The target is a universal stress protein from Burkholderiales.

Target sequence: MFRHILVPLDGSATAERGLQQAIRLATAHPSSILLLHVIDDFPTMREFASYELLAQEQEARANVPAAMLAAAVQQAAQAGVTAASRVAFAVLDLPDTIVDIASKEHCELIVLGTHGRRGLARAVIGSVAEGVARRSPVPVMLVPPAAGTVAETATAGRPPAHRSIA

Starting binder sequence: SEKKKRNAKKIKKLEKKYKKYNKKYMKHKKRGQEVNKELRELDEDDDEKREELEKEKKILLDKLQKLKEKMWNIEEEIAKIVKQN

The two are predicted to dock like this:
Amino acid sequence: MFRHILVPLDGSATAERGLQQAIRLATAHPSSILLLHVIDDFPTMREFASYELLAQEQEARANVPAAMLAAAVQQAAQAGVTAASRVAFAVLDLPDTIVDIASKEHCELIVLGTHGRRGLARAVIGSVAEGVARRSPVPVMLVPPAAGTVAETATAGRPPAHRSIA
Amino acid sequence: SEKKKRNAKKIKKLEKKYKKYNKKYMKHKKRGQEVNKELRELDEDDDEKREELEKEKKILLDKLQKLKEKMWNIEEEIAKIVKQN
């Protein structure tokens, strides 16, 4: 029985599939959900030529995760599932960050959406999902996309400047 | 103006803090990368060394996360000051 479930979110359809499955699990076997967004690949002061450029990017960096997490908490609440949310910064890499937070928060299961790219004959597992599955000390549930859904493009850790990866 | 001079002093102080945090961050990050390499190369049967490295990695990840948060907060504070000018 999994009493505390970690669900990483990045705003993608595949992450949303993971959330939906975690909610189903938590209603069938009473559990709480921790919703996690990991901020990755934001420019830093070292990467900007000027503080004016940093200020121009600040608002997008501050606001994007809050709306996504609030919506996800509301989805869980509508199903009668206790959920909390957390934002973290990517350190070392995304799988290490996710696994570390699962450990610190005493999560017993990690639920991740996966990539169903090119996918009808063969499923493709994204690099974050693969890394988490290999390193996690707790069970990992990989949730494929819905049948007939085109896989969401995950830019494999090489971002546009403003993209967050969960 | 005196406001711009005060703000420039504030930014300079924040930049100095940022550089100190970043130096610590890069040191711990380098060690974390070394730990990951050691974990990849470790024989699956060496449970004691694996446990030891995983404990060190947990400590490093916590330090890195806290330092990144401090650096992020400094970036936000500088951005607010620049927008006031």
């Amino acid at each position: 029985m999994f009493r505390h479930i970690l669900v990483p979110l990045d705003g993608s359809a595949t992450a949303e599939r993971g959330l939906q499955q975690a909610i189903r699990l938590a209603t069938a076997h009473p559990s709480s959900i921790l919703l996690l967004h990991v901020i990755d690949d934001f420019p830093t002061m070292r990467e900007f030529a000027s503080y004016e450029l940093l200020a121009q990017e600040q608002e997008a960096r501050a606001n994007v995760p809050a709306a996504m997490l609030a919506a996800a908490v509301q989805q869980a609440a509508q199903a009668g599932v206790t959920a909390a949310s957390r934002v973290a910064f990517a350190v070392l890499d995304l799988p290490d960050t996710i696994v570390d937070i699962a450990s610190k928060e005493h999560c017993e299961l990690i639920v991740l959406g996966t990539h169903g790219r090119r996918g009808l004959a063969r499923a493709v597992i994204g690099s974050v999902a693969e890394g988490v599955a290999r390193r996690s000390p707790v069970p990992v549930m990989l949730v494929p996309p819905a049948a007939g859904t085109v896989a969401e493009t995950a830019t494999a850790g090489r971002p546009p400047a403003h993209r967050s990866i969960a | 103006s005196e406001k711009k001079k005060r703000n420039a002093k504030k930014i300079k102080k924040l930049e100095k803090k940022y550089k100190k945090y970043n130096k610590k961050y890069m040191k711990h990050k380098k060690r974390g990368q070394e730990v990951n390499k050691e974990l990849r190369e470790l024989d699956e049967d060496d449970d004691e060394k694996r446990e030891e490295l995983e404990k060190e990695k947990k400590i490093l990840l916590d330090k890195l996360q806290k330092l990144k948060e401090k650096m992020w907060n400094i970036e936000e504070e500088i951005a607010k000051i620049v927008k006031q000018n």

All structures and binding effects here are computed rather than measured, so they may be mistaken.

I only have budget for mutants that improve binding. Does Ala79Tyr, in the binder's second helix, qualify?

Prediction: It doesn't; computed binding is flat, so the starting design remains the reference, the best design so far. Tyrosine rests against target Ala55 and Gln58 just as alanine does, and binder Glu75 gains a hydrogen bond to that glutamine. The site seems to have room for a ring without rewarding it.

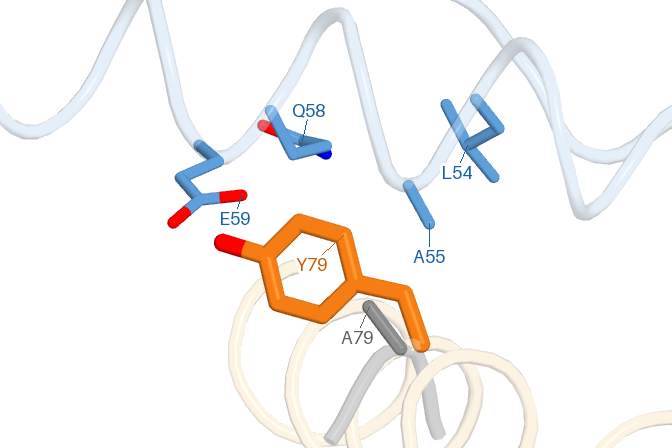
Ala79Tyr is shown with the old side chain in gray, the new one in orange, and target Leu54, Ala55, Gln58 and Glu59 in blue. The close-ups each come from a single predicted structure, whose polar contacts are dashed; the text goes by what most predictions agree on, which may be fewer bonds.

Following Lys68Pro in its second helix, how does the binder compare with the reference?

Prediction: It is expected to bind worse. Proline keeps the lysine's contact with target Phe89 and adds target Phe42. Binder Leu61 and Met71 also gain contacts, while binder Lys57 stops packing against target Asp96. Proline cannot donate the backbone hydrogen bond that a helix needs, which probably outweighs the added packing.

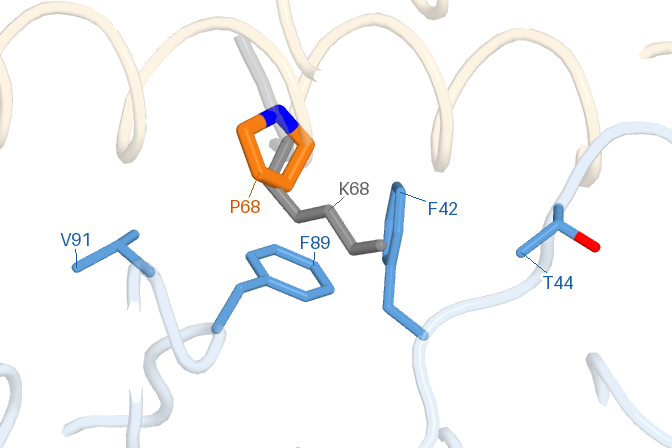
Lys68Pro is shown with target Phe42, Thr44, Phe89 and Val91.

Can you tell me whether Glu15Leu, in the binder's first helix, damages the interface?

Prediction: No, binding is expected to hold. Glutamate forms a hydrogen bond with target Tyr51, whereas leucine lies against it. Tyrosine offers both a polar hydroxyl and a nonpolar ring, so one kind of contact may stand in for the other.

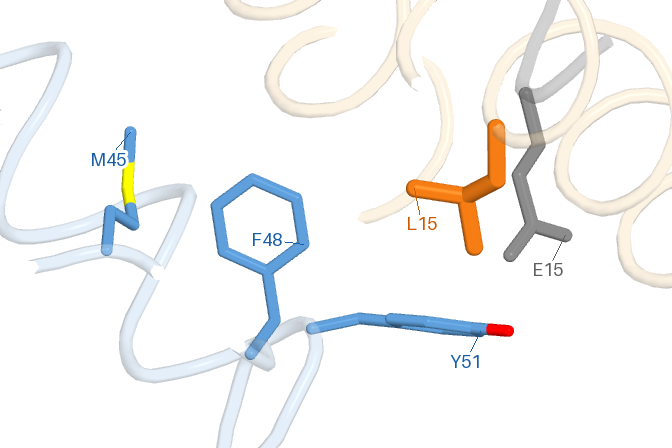
Glu15Leu is shown with target Met45, Phe48 and Tyr51.

I can only pay for improved binding. Does Trp72Phe, in the binder's second helix, qualify?

Prediction: It doesn't; modelled binding stays about level. Tryptophan spans target Ile39, Arg61 and Phe89, and the smaller ring keeps only Phe89. Meanwhile, binder Lys68 picks up target Phe42 and Val91. That may offset the loss, or an aromatic contact with target Phe89 may be most of what this position needs.

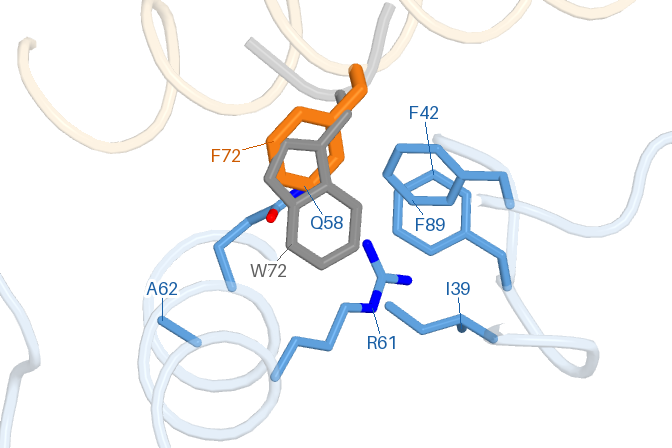
Trp72Phe appears with target residues including Ile39, Arg61 and Phe89.

After Gln33Val in its first helix, how does the binder compare with the reference?

Prediction: It binds comparably in the model. Both glutamine and valine only graze target Leu92. A more hydrophobic side chain presumably gains little when it buries so little of the neighboring leucine.

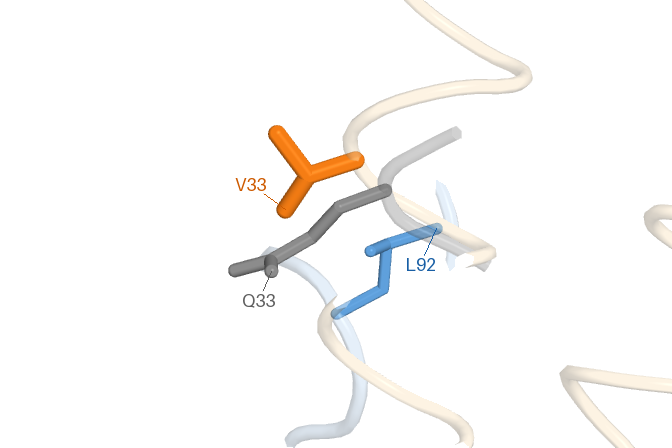
Gln33Val appears with target Leu92.

Could you tell me whether Lys83Thr, near the end of the binder's second helix, harms the interface?

Prediction: No, computed binding holds. Lysine has no consistent partner on the target in the reference, and threonine only brushes target Ala55. Giving up the long, charged side chain therefore seems to cost little.

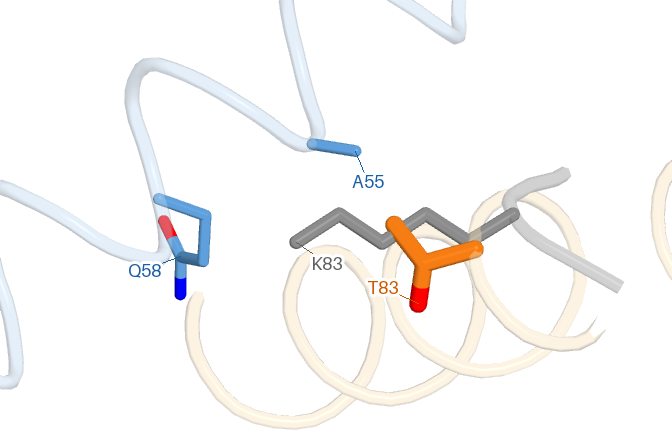
Lys83Thr is drawn with target Ala55 and Gln58.

My budget covers only mutants that bind better. Does Asn22Arg, in the binder's first helix, qualify?

Prediction: It doesn't; predicted binding is about the same. Asparagine skims target Arg46, while the longer arginine forms a hydrogen bond to that residue's backbone and leans on target Thr44. Binder Lys68 and Met71 both reach target Phe42, and the lysine also hydrogen bonds to the backbone of target Ala90. However, binder Glu75 loses its salt bridge with target Arg61, which may cancel these gains.

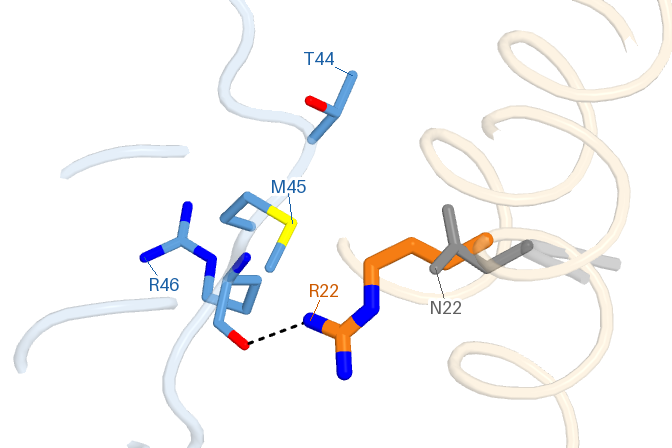
Asn22Arg is drawn with target Thr44, Met45 and Arg46.

Following Ile78Met in its second helix, how does the binder measure up to the reference?

Prediction: It is expected to bind comparably. Isoleucine makes only faint contact with target Tyr51, whereas flexible methionine settles against target Phe48 and Leu54. Binder Lys68 also gains target Phe42. Methionine suits this nonpolar patch, and the contacts do not explain why no benefit follows.

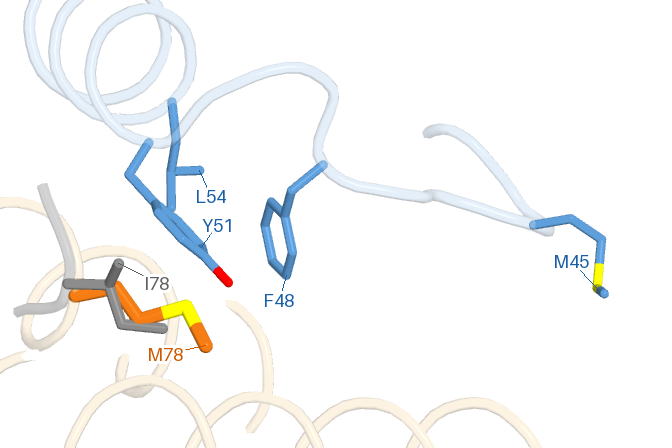
Ile78Met is shown with target Met45, Phe48, Tyr51 and Leu54.

Would you be able to tell me whether Leu64Lys, in the binder's second helix, damages the interface?

Prediction: Yes, binding is predicted to suffer greatly. Leucine nestles against target Val91 and Leu92. The mutant cannot be placed reliably on the target, so its contacts are unknown. A likely cause is the cost of stripping water from a charged side chain to put it against a hydrophobic patch.

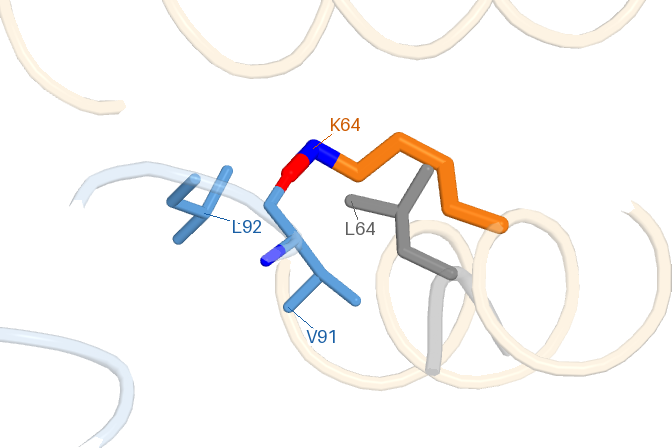
Leu64Lys is shown with target Val91 and Leu92.

I can fund only gains in binding. Does Gly32Val, in the binder's first helix, qualify?

Prediction: It doesn't; computed binding falls sharply. Valine, like glycine, hardly meets target Leu92, but target Asp96 loses its hydrogen bond with binder Asn36 and both its packing and its salt bridge with binder Lys57. New contacts from binder Asn22 and Tyr25 to target Thr44, and from binder Lys68 to target Phe42, do not compensate. The added bulk may shift how the binder sits.

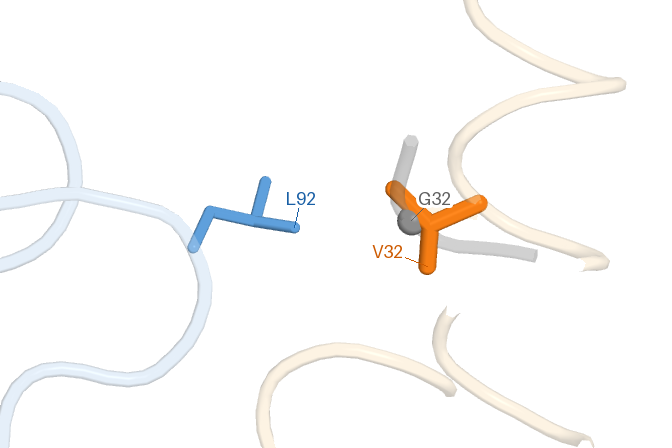
Gly32Val appears with target Leu92.

Following Gly32Asp at the same position, how does the binder compare with the reference?

Prediction: It is expected to bind far worse. Aspartate makes fuller contact with target Leu92 than glycine does, and binder Lys68 gains target Val91, yet the same links from binder Asn36 and Lys57 to target Asp96 disappear. Since nonpolar and charged replacements share this loss, the position probably depends on glycine's small size or backbone freedom.

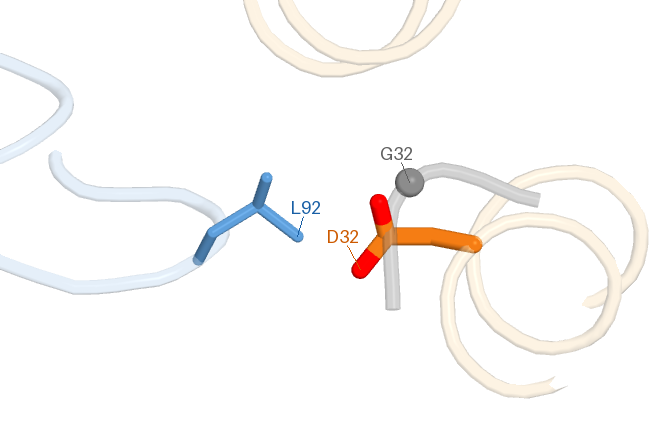
Gly32Asp appears with target Leu92.

Can you say whether Tyr25Trp, in the binder's first helix, damages the interface?

Prediction: No, modelled binding holds. Tyrosine rests on target Val91, while the larger tryptophan makes only glancing contact with it. Close packing from this position seems dispensable, perhaps because binder Leu64 also covers that valine.

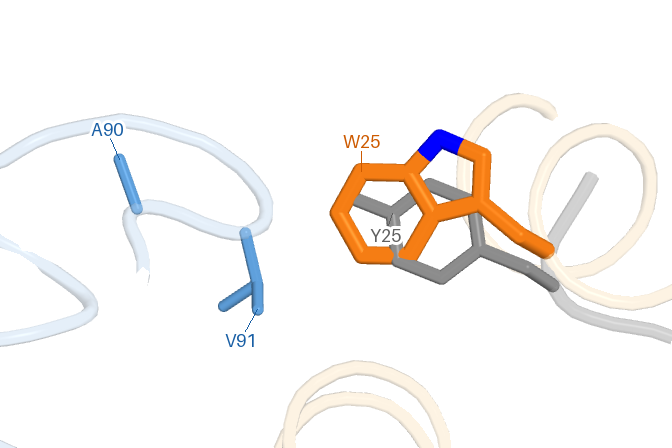
Tyr25Trp is drawn with target Ala90 and Val91.

I only have budget for stronger binding. Does Tyr18Arg, in the binder's first helix, make the cut?

Prediction: It doesn't; predicted binding is flat. Tyrosine lightly brushes target Thr44 and Arg46, and arginine does the same while also skimming target Met45. Neither engages this stretch closely, which may be why swapping a ring for a charge matters little.

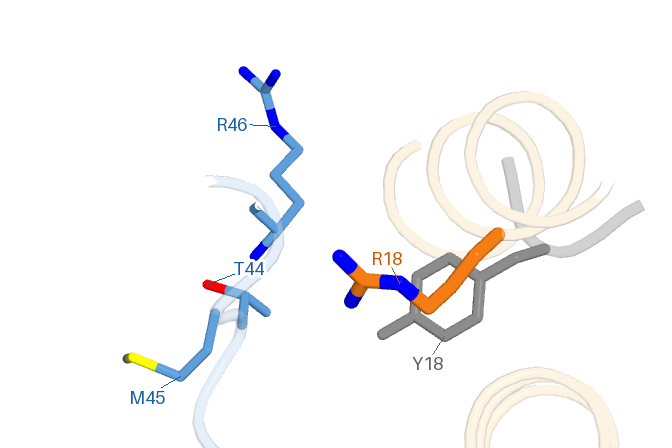
Tyr18Arg is drawn with target Thr44, Met45 and Arg46.

After Leu64Ala in its second helix, how does the binder compare with the reference?

Prediction: It binds comparably in the model. Alanine keeps the leucine's contact with target Val91 but no longer reaches target Leu92. Set beside Leu64Lys, this suggests that the position tolerates a smaller nonpolar side chain, and that lysine's penalty comes from its charge or length more than from losing leucine.

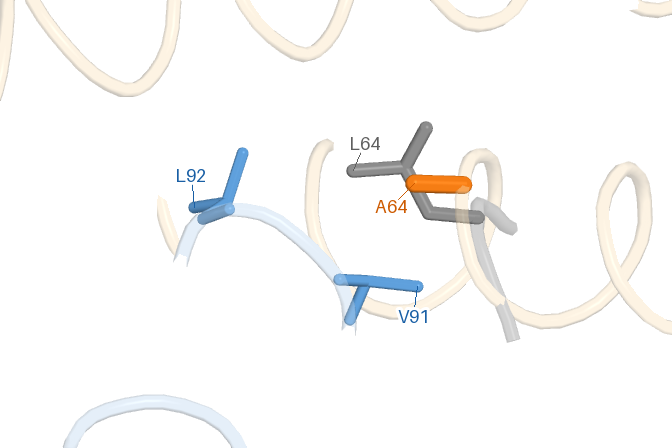
Leu64Ala is shown with target Val91 and Leu92.

Could you tell me whether Lys68Arg, in the binder's second helix, damages the interface?

Prediction: No, binding is predicted to benefit, and this mutant becomes the reference. Arginine keeps the lysine's contact with target Phe89 and adds a salt bridge to Asp41 in a target loop, while binder Glu76 comes to rest against target Gln58. Arginine's broad, flat charged group can donate several hydrogen bonds and lie against aromatic rings. These advantages appear to outweigh its closeness to the like charge of target Arg61.

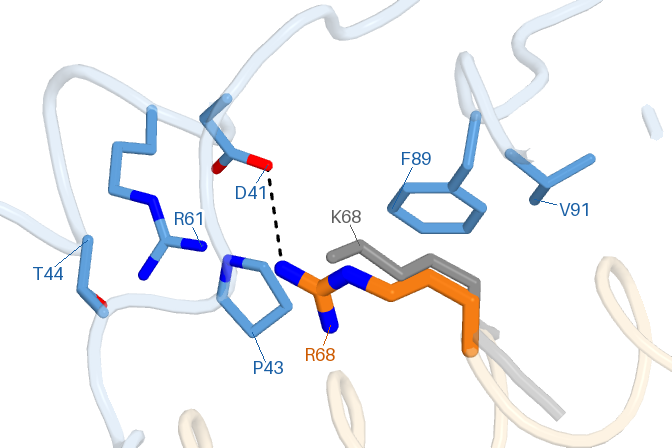
Lys68Arg is shown with target residues including Asp41, Arg61 and Phe89.

My funds stretch only to mutants that improve binding. Does Ile78Leu, in the binder's second helix, qualify?

Prediction: It doesn't; computed binding stays level, and the reference keeps Lys68Arg alone. In this background, isoleucine sits against target Tyr51 and Leu54, and leucine retains only the latter. Binder Glu15 gains packing with target Tyr51, and binder Tyr18 gains a hydrogen bond to the backbone of target Pro43. Together with the earlier methionine, this suggests that similarly sized nonpolar residues are interchangeable here.

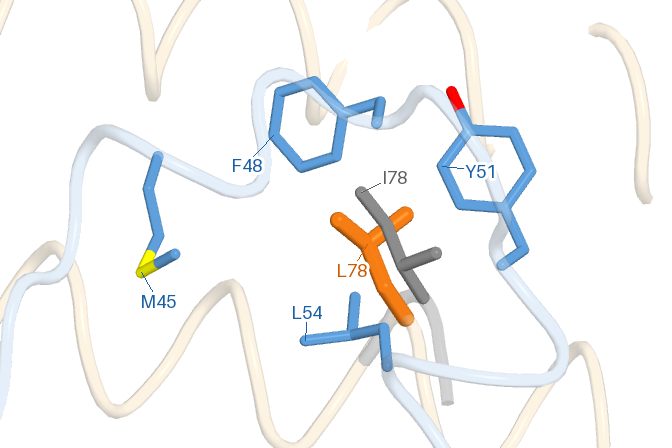
Ile78Leu appears with target Met45, Phe48, Tyr51 and Leu54.

Following Lys29Asp in its first helix, how does the binder compare with the reference?

Prediction: It is expected to bind better, so Lys29Asp joins Lys68Arg in the new reference. Lysine grazes target Val91 and Leu92, and aspartate grazes only Leu92, while binder Leu61 gains contact with target Val91. The position's own contacts do not explain the improvement. Shortening the side chain or reversing its charge may help the nearby binder surface settle onto this target loop.

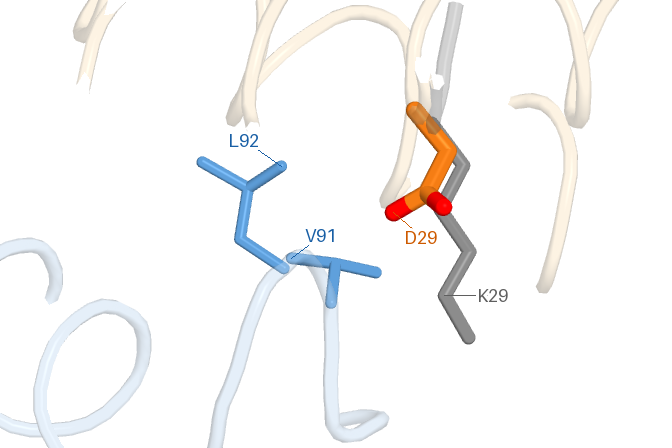
Lys29Asp appears with target Val91 and Leu92.

Would you be able to tell me whether Lys57Glu, in the binder's second helix, damages the interface?

Prediction: Yes, modelled binding suffers, and the change is dropped. Lysine lies along target Leu92 and Asp96 and forms a salt bridge with the aspartate. Glutamate gives up these contacts and puts a negative charge near that same aspartate. Lost attraction and new repulsion probably outweigh the contact that binder Trp72 gains with target Gln58.

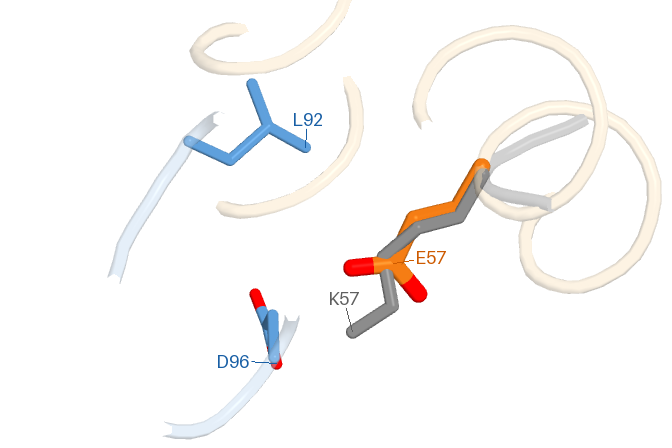
Lys57Glu is drawn with target Leu92 and Asp96.

The best design overall carries Lys29Asp and Lys68Arg. It is predicted to bind far better than the starting design, and its interface is modelled with confidence.

Final binder sequence: SEKKKRNAKKIKKLEKKYKKYNKKYMKHDKRGQEVNKELRELDEDDDEKREELEKEKKILLDKLQKLREKMWNIEEEIAKIVKQN

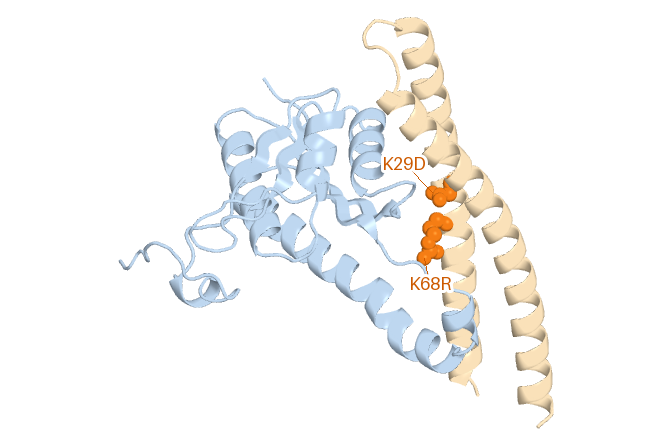
The whole final complex is shown with the target in pale blue, the binder in pale orange, and the side chains changed by Lys29Asp and Lys68Arg as orange spheres.

The predictions favor a binder whose second helix covers target Phe89, Val91 and Leu92. Binder Leu61 and Leu64 supply nonpolar packing, with alanine also sufficient at position 64, and binder Gln65 hydrogen bonds to the backbone of target Phe89. Either tryptophan or phenylalanine serves at binder position 72. Arginine is preferred at binder position 68, where in the final model it lies against target Phe42 and Phe89 and meets target Asp41 through a backbone hydrogen bond in place of the earlier salt bridge.

Around this patch, they favor a positive side chain at binder position 57 facing target Asp96, which also accepts a hydrogen bond from binder Asn36. Glycine is preferred at binder position 32, and aspartate over lysine at 29. Binder Asp62 and Glu75 form salt bridges with target Lys104 and Arg61, respectively, though neither is tested directly. Binder positions 78, 79 and 82 cover the target helix around Tyr51, Leu54 and Ala55, where the replacements tried at 78 and 79 bring no predicted gain.

The binder changes to avoid, according to the predictions, are lysine at 64, valine or aspartate at 32, proline at 68 and a negative charge at 57. Extra contacts elsewhere do not rescue any mutant that weakens the modelled hold on target Asp96.